User: An arginine on one of this target's helices sits against both chains of my starting antibody Fv. The target is a muconolactone isomerase domain-containing protein from Candidatus Jettenia, possibly just one domain of it.

Target: MRFLVTAKAFDTITREDEVLRVRQVFGEKVRQICTSGNMIEGGVFVDARGCFFLLDVDTATKLYELLSPLHDFCKIEIHPIDTFEFLEKLFKKLAPK

Starting Fv: VH: EVQLVQSGPELKKPGASVKVSCKASGYNFTDDVINWVRQAPGQGLEWMGWINADKGKTTYADDFKGRFVFSLDTSVSTAYLQISSLKAEDTAVYYCEREDPSGNWGQGTLVTVSS VL: DIQVTQSPSSLSASVGDRVTITCITSTDGWFTLNWYQQKPGKVPKLLISGATTLQPGVPSRFSGSGSGTDFTLTISSLQPEDVATYYCLQREFKYSTFGQGTKVEIK

Structure prediction before any mutation:
Amino acid sequence: MRFLVTAKAFDTITREDEVLRVRQVFGEKVRQICTSGNMIEGGVFVDARGCFFLLDVDTATKLYELLSPLHDFCKIEIHPIDTFEFLEKLFKKLAPK
Amino acid sequence: EVQLVQSGPELKKPGASVKVSCKASGYNFTDDVINWVRQAPGQGLEWMGWINADKGKTTYADDFKGRFVFSLDTSVSTAYLQISSLKAEDTAVYYCEREDPSGNWGQGTLVTVSS
Amino acid sequence: DIQVTQSPSSLSASVGDRVTITCITSTDGWFTLNWYQQKPGKVPKLLISGATTLQPGVPSRFSGSGSGTDFTLTISSLQPEDVATYYCLQREFKYSTFGQGTKVEIK
């Protein structure tokens, strides 16, 4: 099952020591996601402190494990996604005969 | 207790091949990444790359693309480093390391390449 | 061509001295910075992870700090058992890079 996940650091993280800690934890976590083999694609936002991940995971438990502890300093959004091909197949089934 | 136990020292001639093993115990082998690190005599540490113990995905540092191959046997919780077409400059201690947060290191395997 | 530069390459100090080792990373960005100690004839040991987090069993005289590309390992009062080579590691999303090492000796 595929998900689009976005993670944006909270605007309240501004002290230099907090920013250092967040960068270390974020760097470690993104590396763990990359090395797990669950990431289809990922990137950074150029206008905000954050990133997106296209993830392929089978369970909510695995999804939580991949994203923790980003919850502590990021707003996280999770969207289940599918392909344009899925929608095209659906429209063919629904088409008037 | 977490342990990484590597195979013993190897003495090889130029052009030969060697396969270093790294047997893991005390944790779920497929949970983590195994890094390989080289240290030539009297020199610093060089990161060679990693292998994902779950799916066998690899990344190699640029200097180690080609003759260096990481592999696994998950049935015995073992990672392998194979070096082909050995050169004298391959003489080094080779470490396996369980990636953070634990930072566990194997004891190192000395590979000596001389004619 | 990623390079991580440690300074100094070597130093000699007296017991009780404050020792400072600097690591300049190849990039300013998102990465983990670790410090390792390798005593003569021994395997490397992780001292500090995430630039500032002291590992269990590591003496409190060791500390880490950093900002941007500049990271520092400090030994507040050098002890005889601290004779070792110290390495920083810049761990990025896919690649890792060791500094060249700093050899610490007692006068």

Advisor: That is Arg31. I mark binder residues HC for heavy chain or LC for light chain, numbered sequentially along each; unmarked residues are the target's. Every structure and binding verdict here comes from computation, not experiment.

User: LC Trp30 in CDR-L1 rests on Arg23, Phe26, Arg49 and Gly50, while LC Ser96 in CDR-L3 grazes Arg31. Characterise the outcome of changing LC Trp30 to Leu and LC Ser96 to Tyr.

Advisor: Impaired predicted binding, so the start remains the running best. No reliable pose emerges. Losing a flat ring or adding bulk beside Arg31 could each be responsible.

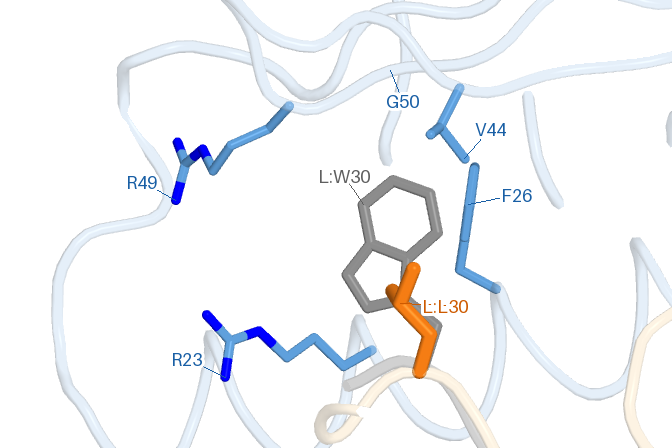
LC Trp30 to Leu near Arg23, Phe26 and Arg49, with the old side chain gray, the new one orange and target residues blue. Here and below, any dashes link polar atoms that lie close in one sampled model; the text goes by what most predictions agree on, which may be fewer bonds.

User: Explain what LC Trp30 to Phe does on its own.

Advisor: It leaves predicted binding about unchanged and is not kept. The smaller ring holds Arg23 and Phe26 but lets go of Arg49 and Gly50, and LC Phe31 loses a backbone hydrogen bond to Gln24. Phenylalanine seems an adequate substitute here.

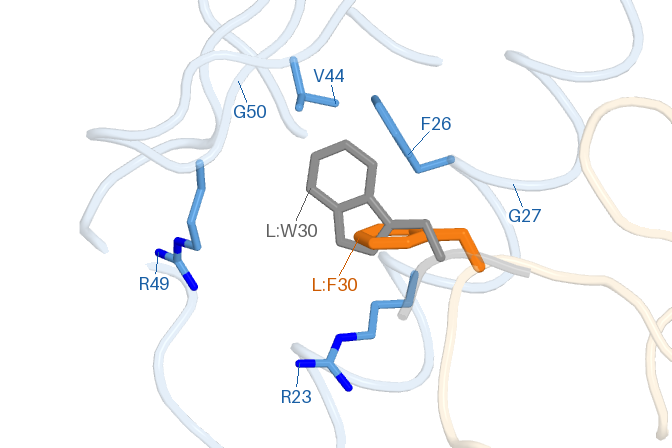
LC Trp30 to Phe near Arg23, Phe26 and Arg49.

User: LC Lys94 in CDR-L3 only brushes Arg31. How would you describe the impact of LC Lys94 to Pro?

Advisor: Negative, by prediction, so it is dropped. Proline still brushes Arg31, and LC Phe93 gains Cys34 and Met39, but the LC Phe31 bond to Gln24 disappears. The rigid proline may shift this loop unfavorably.

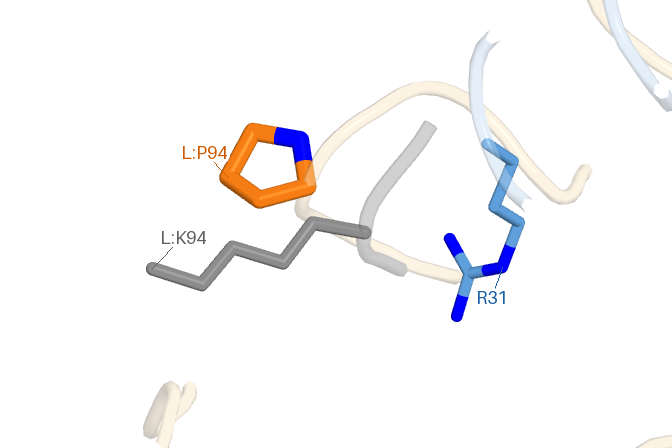
LC Lys94 to Pro beside Arg31.

User: Next door, LC Tyr95 makes a backbone hydrogen bond with Arg31. Characterise LC Tyr95 to Met.

Advisor: Essentially unchanged predicted binding, so tyrosine stays. Methionine keeps the bond, which probably needs no particular side chain.

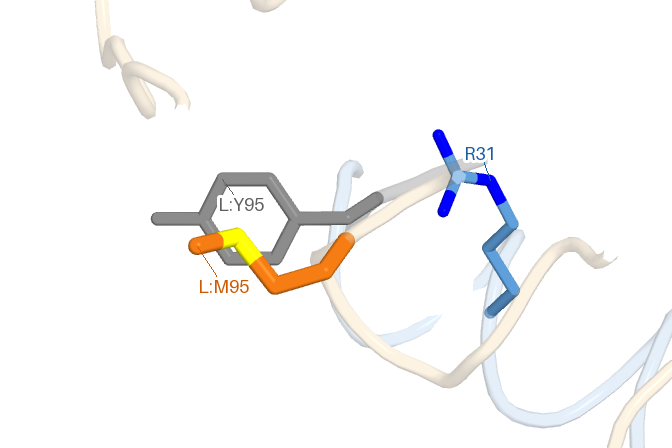
LC Tyr95 to Met beside Arg31.

User: LC Thr53 in CDR-L2 has no lasting target contact, and LC Phe93 in CDR-L3 leans on Val30. Explain what LC Thr53 to Asn with LC Phe93 to Gly does.

Advisor: The pair enhances predicted binding and becomes the running best. LC Asn53 stays clear of the target. LC Gly93 and LC Lys94 now form backbone hydrogen bonds with Arg31, while LC Glu92 loses its own. Glycine may let the loop settle around the arginine, though this round cannot separate the changes.

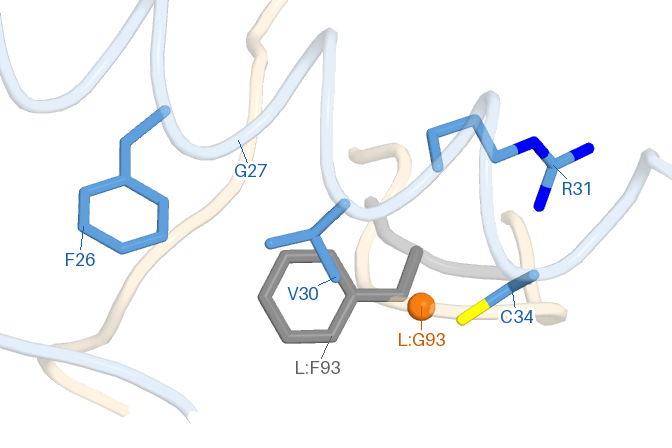
LC Phe93 to Gly near Val30, Arg31 and Cys34.

User: HC Trp50 in CDR-H2 lies against Thr35, and LC Gly50 in CDR-L2 skims Gln24. How would you describe HC Trp50 to Phe with LC Gly50 to Arg?

Advisor: Strongly negative in the prediction, with no dependable pose, so both are discarded. The smaller ring might cover Thr35 poorly, or the long arginine might crowd the helix.

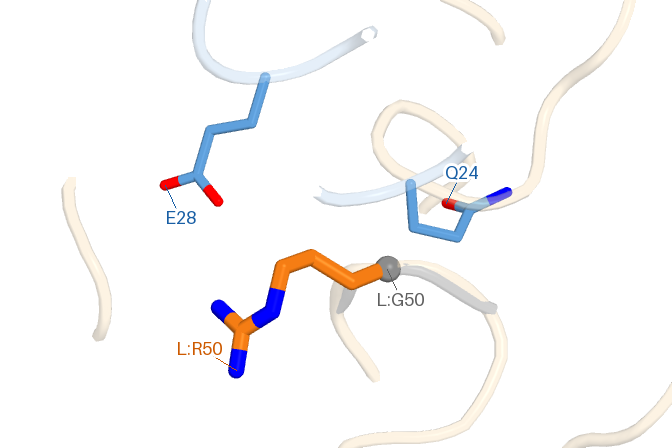
LC Gly50 to Arg, laid onto the earlier pose, near Gln24 and Glu28.

User: HC Glu99 in CDR-H3 forms a salt bridge with Arg31, to which LC Gly93 also bonds. Characterise HC Glu99 to Phe with LC Gly93 to Val.

Advisor: Severely impaired predicted binding, and neither is kept. The complex has no trustworthy pose. Phenylalanine removes the arginine's charge partner and valine restricts the loop's backbone; either could explain it.

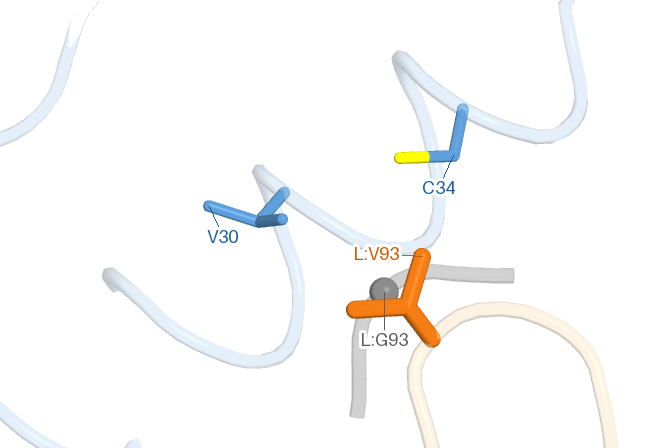
LC Gly93 to Val near Val30 and Cys34.

User: HC Asn35 in CDR-H1 grazes Arg31, and LC Phe31 in CDR-L1 lightly touches Arg23, Gln24 and Gly27. Explain what HC Asn35 to Thr with LC Phe31 to Ile does.

Advisor: Predicted binding stays about level, and the running best stands. Isoleucine keeps those light touches, while threonine loses Arg31. LC Arg91 gains a salt bridge with Glu28, perhaps offsetting losses that include LC Asp28's bridge to Arg23 and LC Lys94's bond to Arg31.

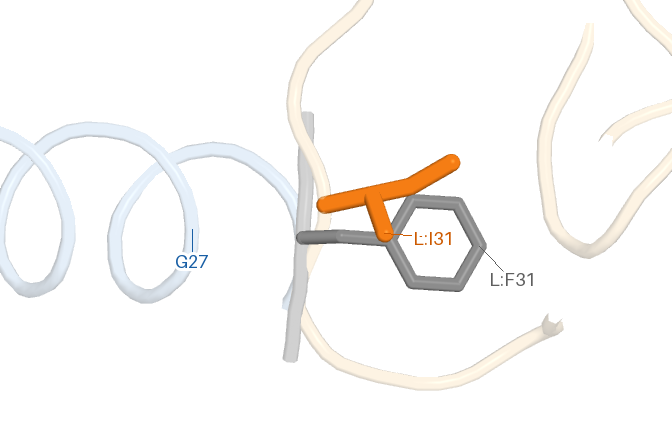
LC Phe31 to Ile beside Gly27.

User: LC Arg91 in CDR-L3 presses against Arg31 despite their like charges. How would you describe LC Arg91 to Asp, together with LC Phe31 to Ser?

Advisor: Negative, according to the prediction, so both are dropped. Aspartate does form a salt bridge with Arg31, while serine loses touch with Gln24. Lost hydrophobic bulk, or an extra acid near Glu28, may outweigh the new bridge.

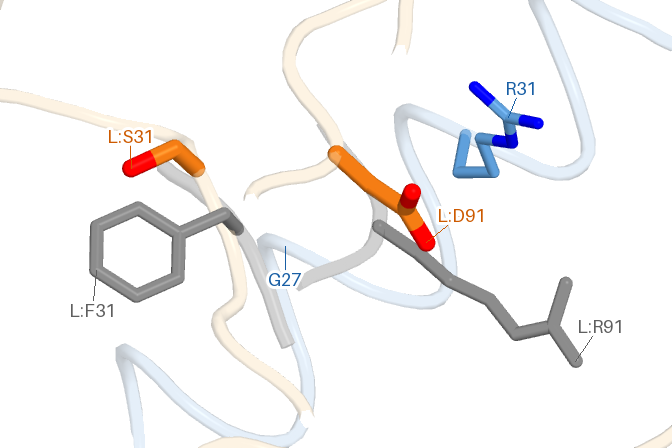
LC Phe31 to Ser and LC Arg91 to Asp, with Gly27 and Arg31.

User: HC Lys55 in CDR-H2 rests on Gly37 in a target loop, and LC Ala51 in CDR-L2 on Gln24. Characterise HC Lys55 to Leu with LC Ala51 to Leu.

Advisor: Little change in predicted binding, and neither is carried forward. Each leucine keeps its predecessor's contact, while nearby backbone bonds to Arg23 and Gln24 rearrange. Both positions appear to accept an aliphatic side chain.

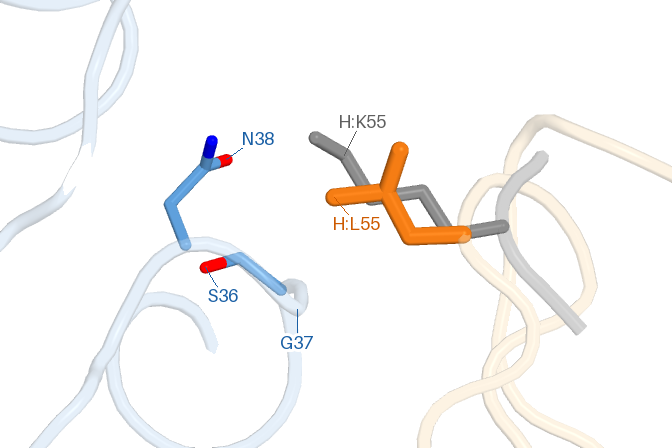
HC Lys55 to Leu beside Ser36, Gly37 and Asn38.

User: In the running best, LC Ser96 hydrogen-bonds to Arg31. Explain what LC Ser96 to Phe does.

Advisor: It sharply impairs predicted binding, leaving no credible pose, and is discarded. The ring cannot replace the hydroxyl's bond and probably crowds Arg31. Such crowding would also fit the earlier tyrosine.

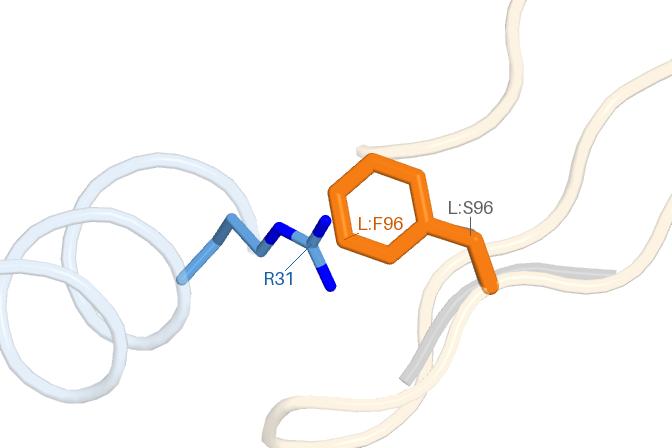
LC Ser96 to Phe, laid onto the earlier pose, beside Arg31.

User: LC Trp30 now contacts Arg23, Phe26, Val44, Arg49 and Cys51. How would you describe LC Trp30 to Phe in this background?

Advisor: Positive, by prediction, giving a new running best. The ring lies against Arg23, Phe26 and Arg49. LC Asp28 trades its Arg23 salt bridge for a backbone bond, LC Gly68 also bonds to Arg23, and framework LC Phe71 meets Leu20. This change was neutral earlier, so its benefit seems to depend on the intervening changes, perhaps through how the light chain sits.

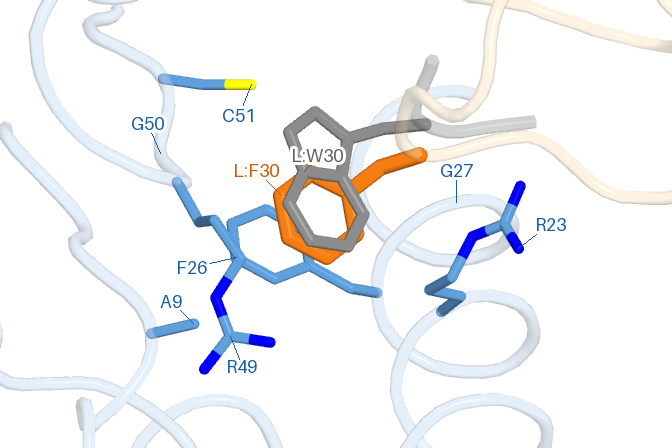
LC Trp30 to Phe near Arg23, Phe26, Arg49 and Cys51.

User: HC Lys55 still rests on Gly37. Characterise HC Lys55 to Tyr.

Advisor: Greatly impaired predicted binding, without a convincing pose, so lysine stays. Since leucine was tolerated in an earlier pair, the likelier problem is a broad, rigid ring against the loop, rather than the lost charge.

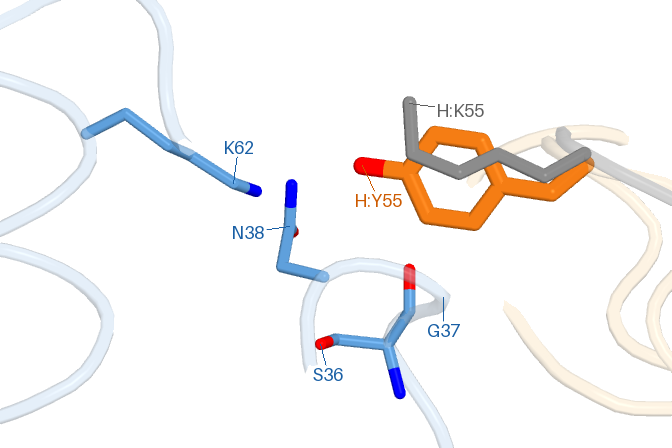
HC Lys55 to Tyr, laid onto the earlier pose, near Ser36, Gly37 and Asn38.

User: LC Glu92 just grazes Arg31, and LC Lys94 makes a backbone bond with it. Explain what LC Glu92 to Leu with LC Lys94 to Pro does.

Advisor: The pair enhances predicted binding and becomes the running best. Leucine makes no lasting contact; proline keeps the bond and adds packing on Cys34. LC Phe30 moves from Arg23 toward Val44 and Cys51, HC Lys57 meets Gly37, and some backbone bonds to Arg23 vanish. Proline was unfavorable beside LC Phe93, so it may suit a loop containing LC Gly93, although leucine could share the credit.

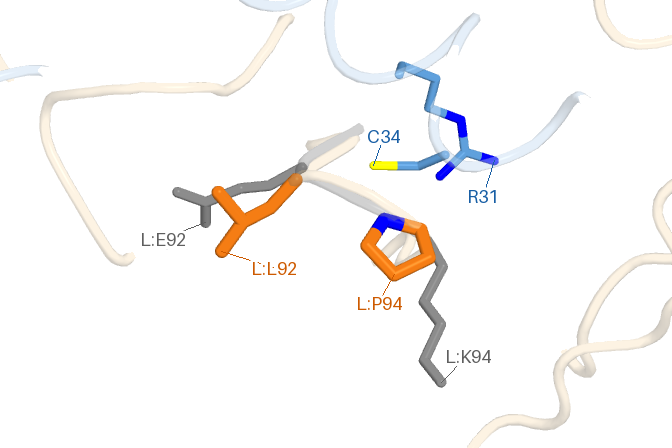
LC Lys94 to Pro and LC Glu92 to Leu, with Arg31 and Cys34.

User: HC Pro101 in CDR-H3 has no stable contact, and LC Thr32 in CDR-L1 sits against Gly27 and Glu28. How would you describe HC Pro101 to Lys with LC Thr32 to Val?

Advisor: Negligible in the prediction, so neither is kept. Valine, shaped like threonine, packs the same way, suggesting the hydroxyl is dispensable here. Lysine only skims Glu28.

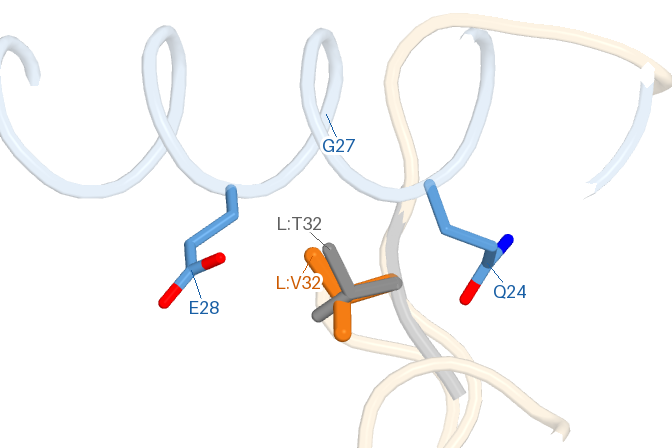
LC Thr32 to Val near Gln24, Gly27 and Glu28.

User: HC Asn35 still grazes Arg31, and LC Ser96 still bonds to it. Characterise HC Asn35 to Ser with LC Ser96 to Ala.

Advisor: Impaired predicted binding; both are dropped. The new serine loses contact, and alanine merely brushes Arg31. The missing hydroxyl is my suspect, since HC Thr35 also lost that contact in a neutral round, but neither change is isolated.

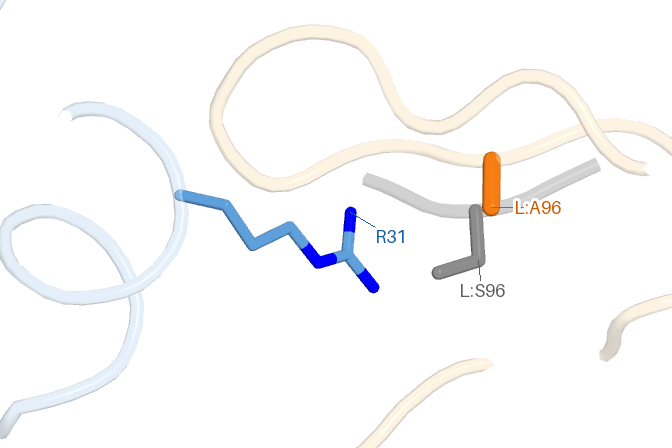
LC Ser96 to Ala beside Arg31.

User: LC Asp28 in CDR-L1 now hardly reaches Arg23, while LC Pro94 engages Arg31 and Cys34. Explain what LC Asp28 to Met with LC Pro94 to Glu does.

Advisor: It impairs predicted binding, so the running best stands. Methionine only brushes Arg23. Glutamate keeps the backbone bond but exchanges Cys34 for Met39. LC Phe30 slips from Val44 and Cys51 back toward Arg23, and LC Phe71 leaves Leu20. That lost hydrophobic packing may be the cost, whichever change causes it.

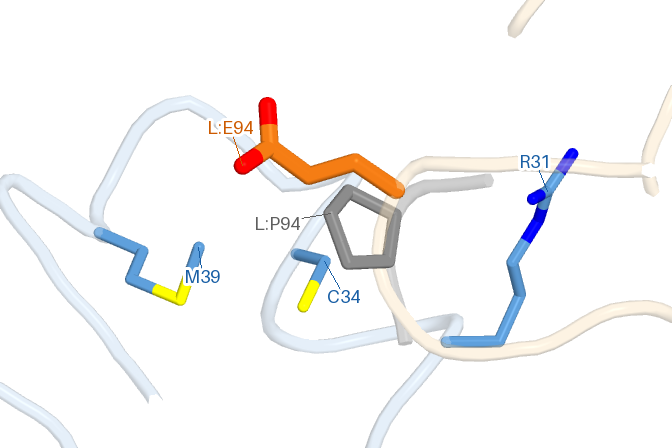
LC Pro94 to Glu near Arg31, Cys34 and Met39.

User: Which design comes out best overall?

Advisor: The one carrying LC Trp30 to Phe, LC Thr53 to Asn, LC Glu92 to Leu, LC Phe93 to Gly and LC Lys94 to Pro. It is predicted to bind far better than the start, with moderate confidence in the modelled interface.

Final Fv: VH: EVQLVQSGPELKKPGASVKVSCKASGYNFTDDVINWVRQAPGQGLEWMGWINADKGKTTYADDFKGRFVFSLDTSVSTAYLQISSLKAEDTAVYYCEREDPSGNWGQGTLVTVSS VL: DIQVTQSPSSLSASVGDRVTITCITSTDGFFTLNWYQQKPGKVPKLLISGATNLQPGVPSRFSGSGSGTDFTLTISSLQPEDVATYYCLQRLGPYSTFGQGTKVEIK

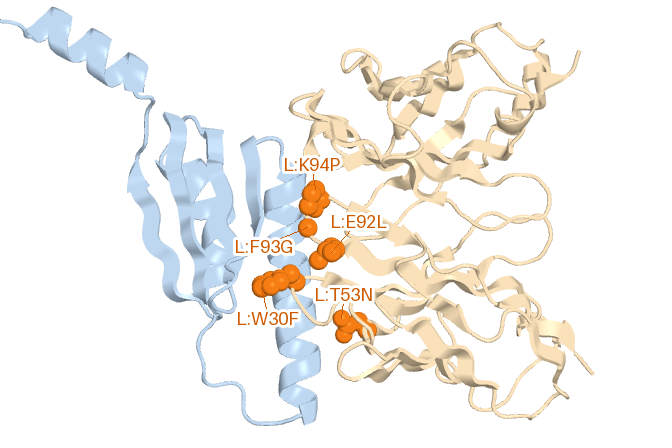
The final complex, with the target pale blue, the binder pale orange and side chains differing from the start as orange spheres.

User: What does this target want from a binder?

Advisor: The predictions favor surrounding Arg31 with an acid at HC Glu99, a small hydroxyl at LC Ser96, and backbone bonds from LC Gly93, LC Pro94 and LC Tyr95. Proline is favored only in the remodelled loop.

They also favor phenylalanine at LC position 30, in the patch formed by Phe26, Val44, Arg49 and Cys51. On the site's other side, HC Trp50 covers Thr35, and a non-aromatic side chain such as HC Lys55 suits Gly37.

They disfavor aromatic rings at LC position 96 and HC position 55. Less certainly, because the changes came in pairs, they argue against replacing HC Glu99, HC Trp50, LC Gly50 or LC Gly93, and against assuming that another salt bridge to Arg31 will help.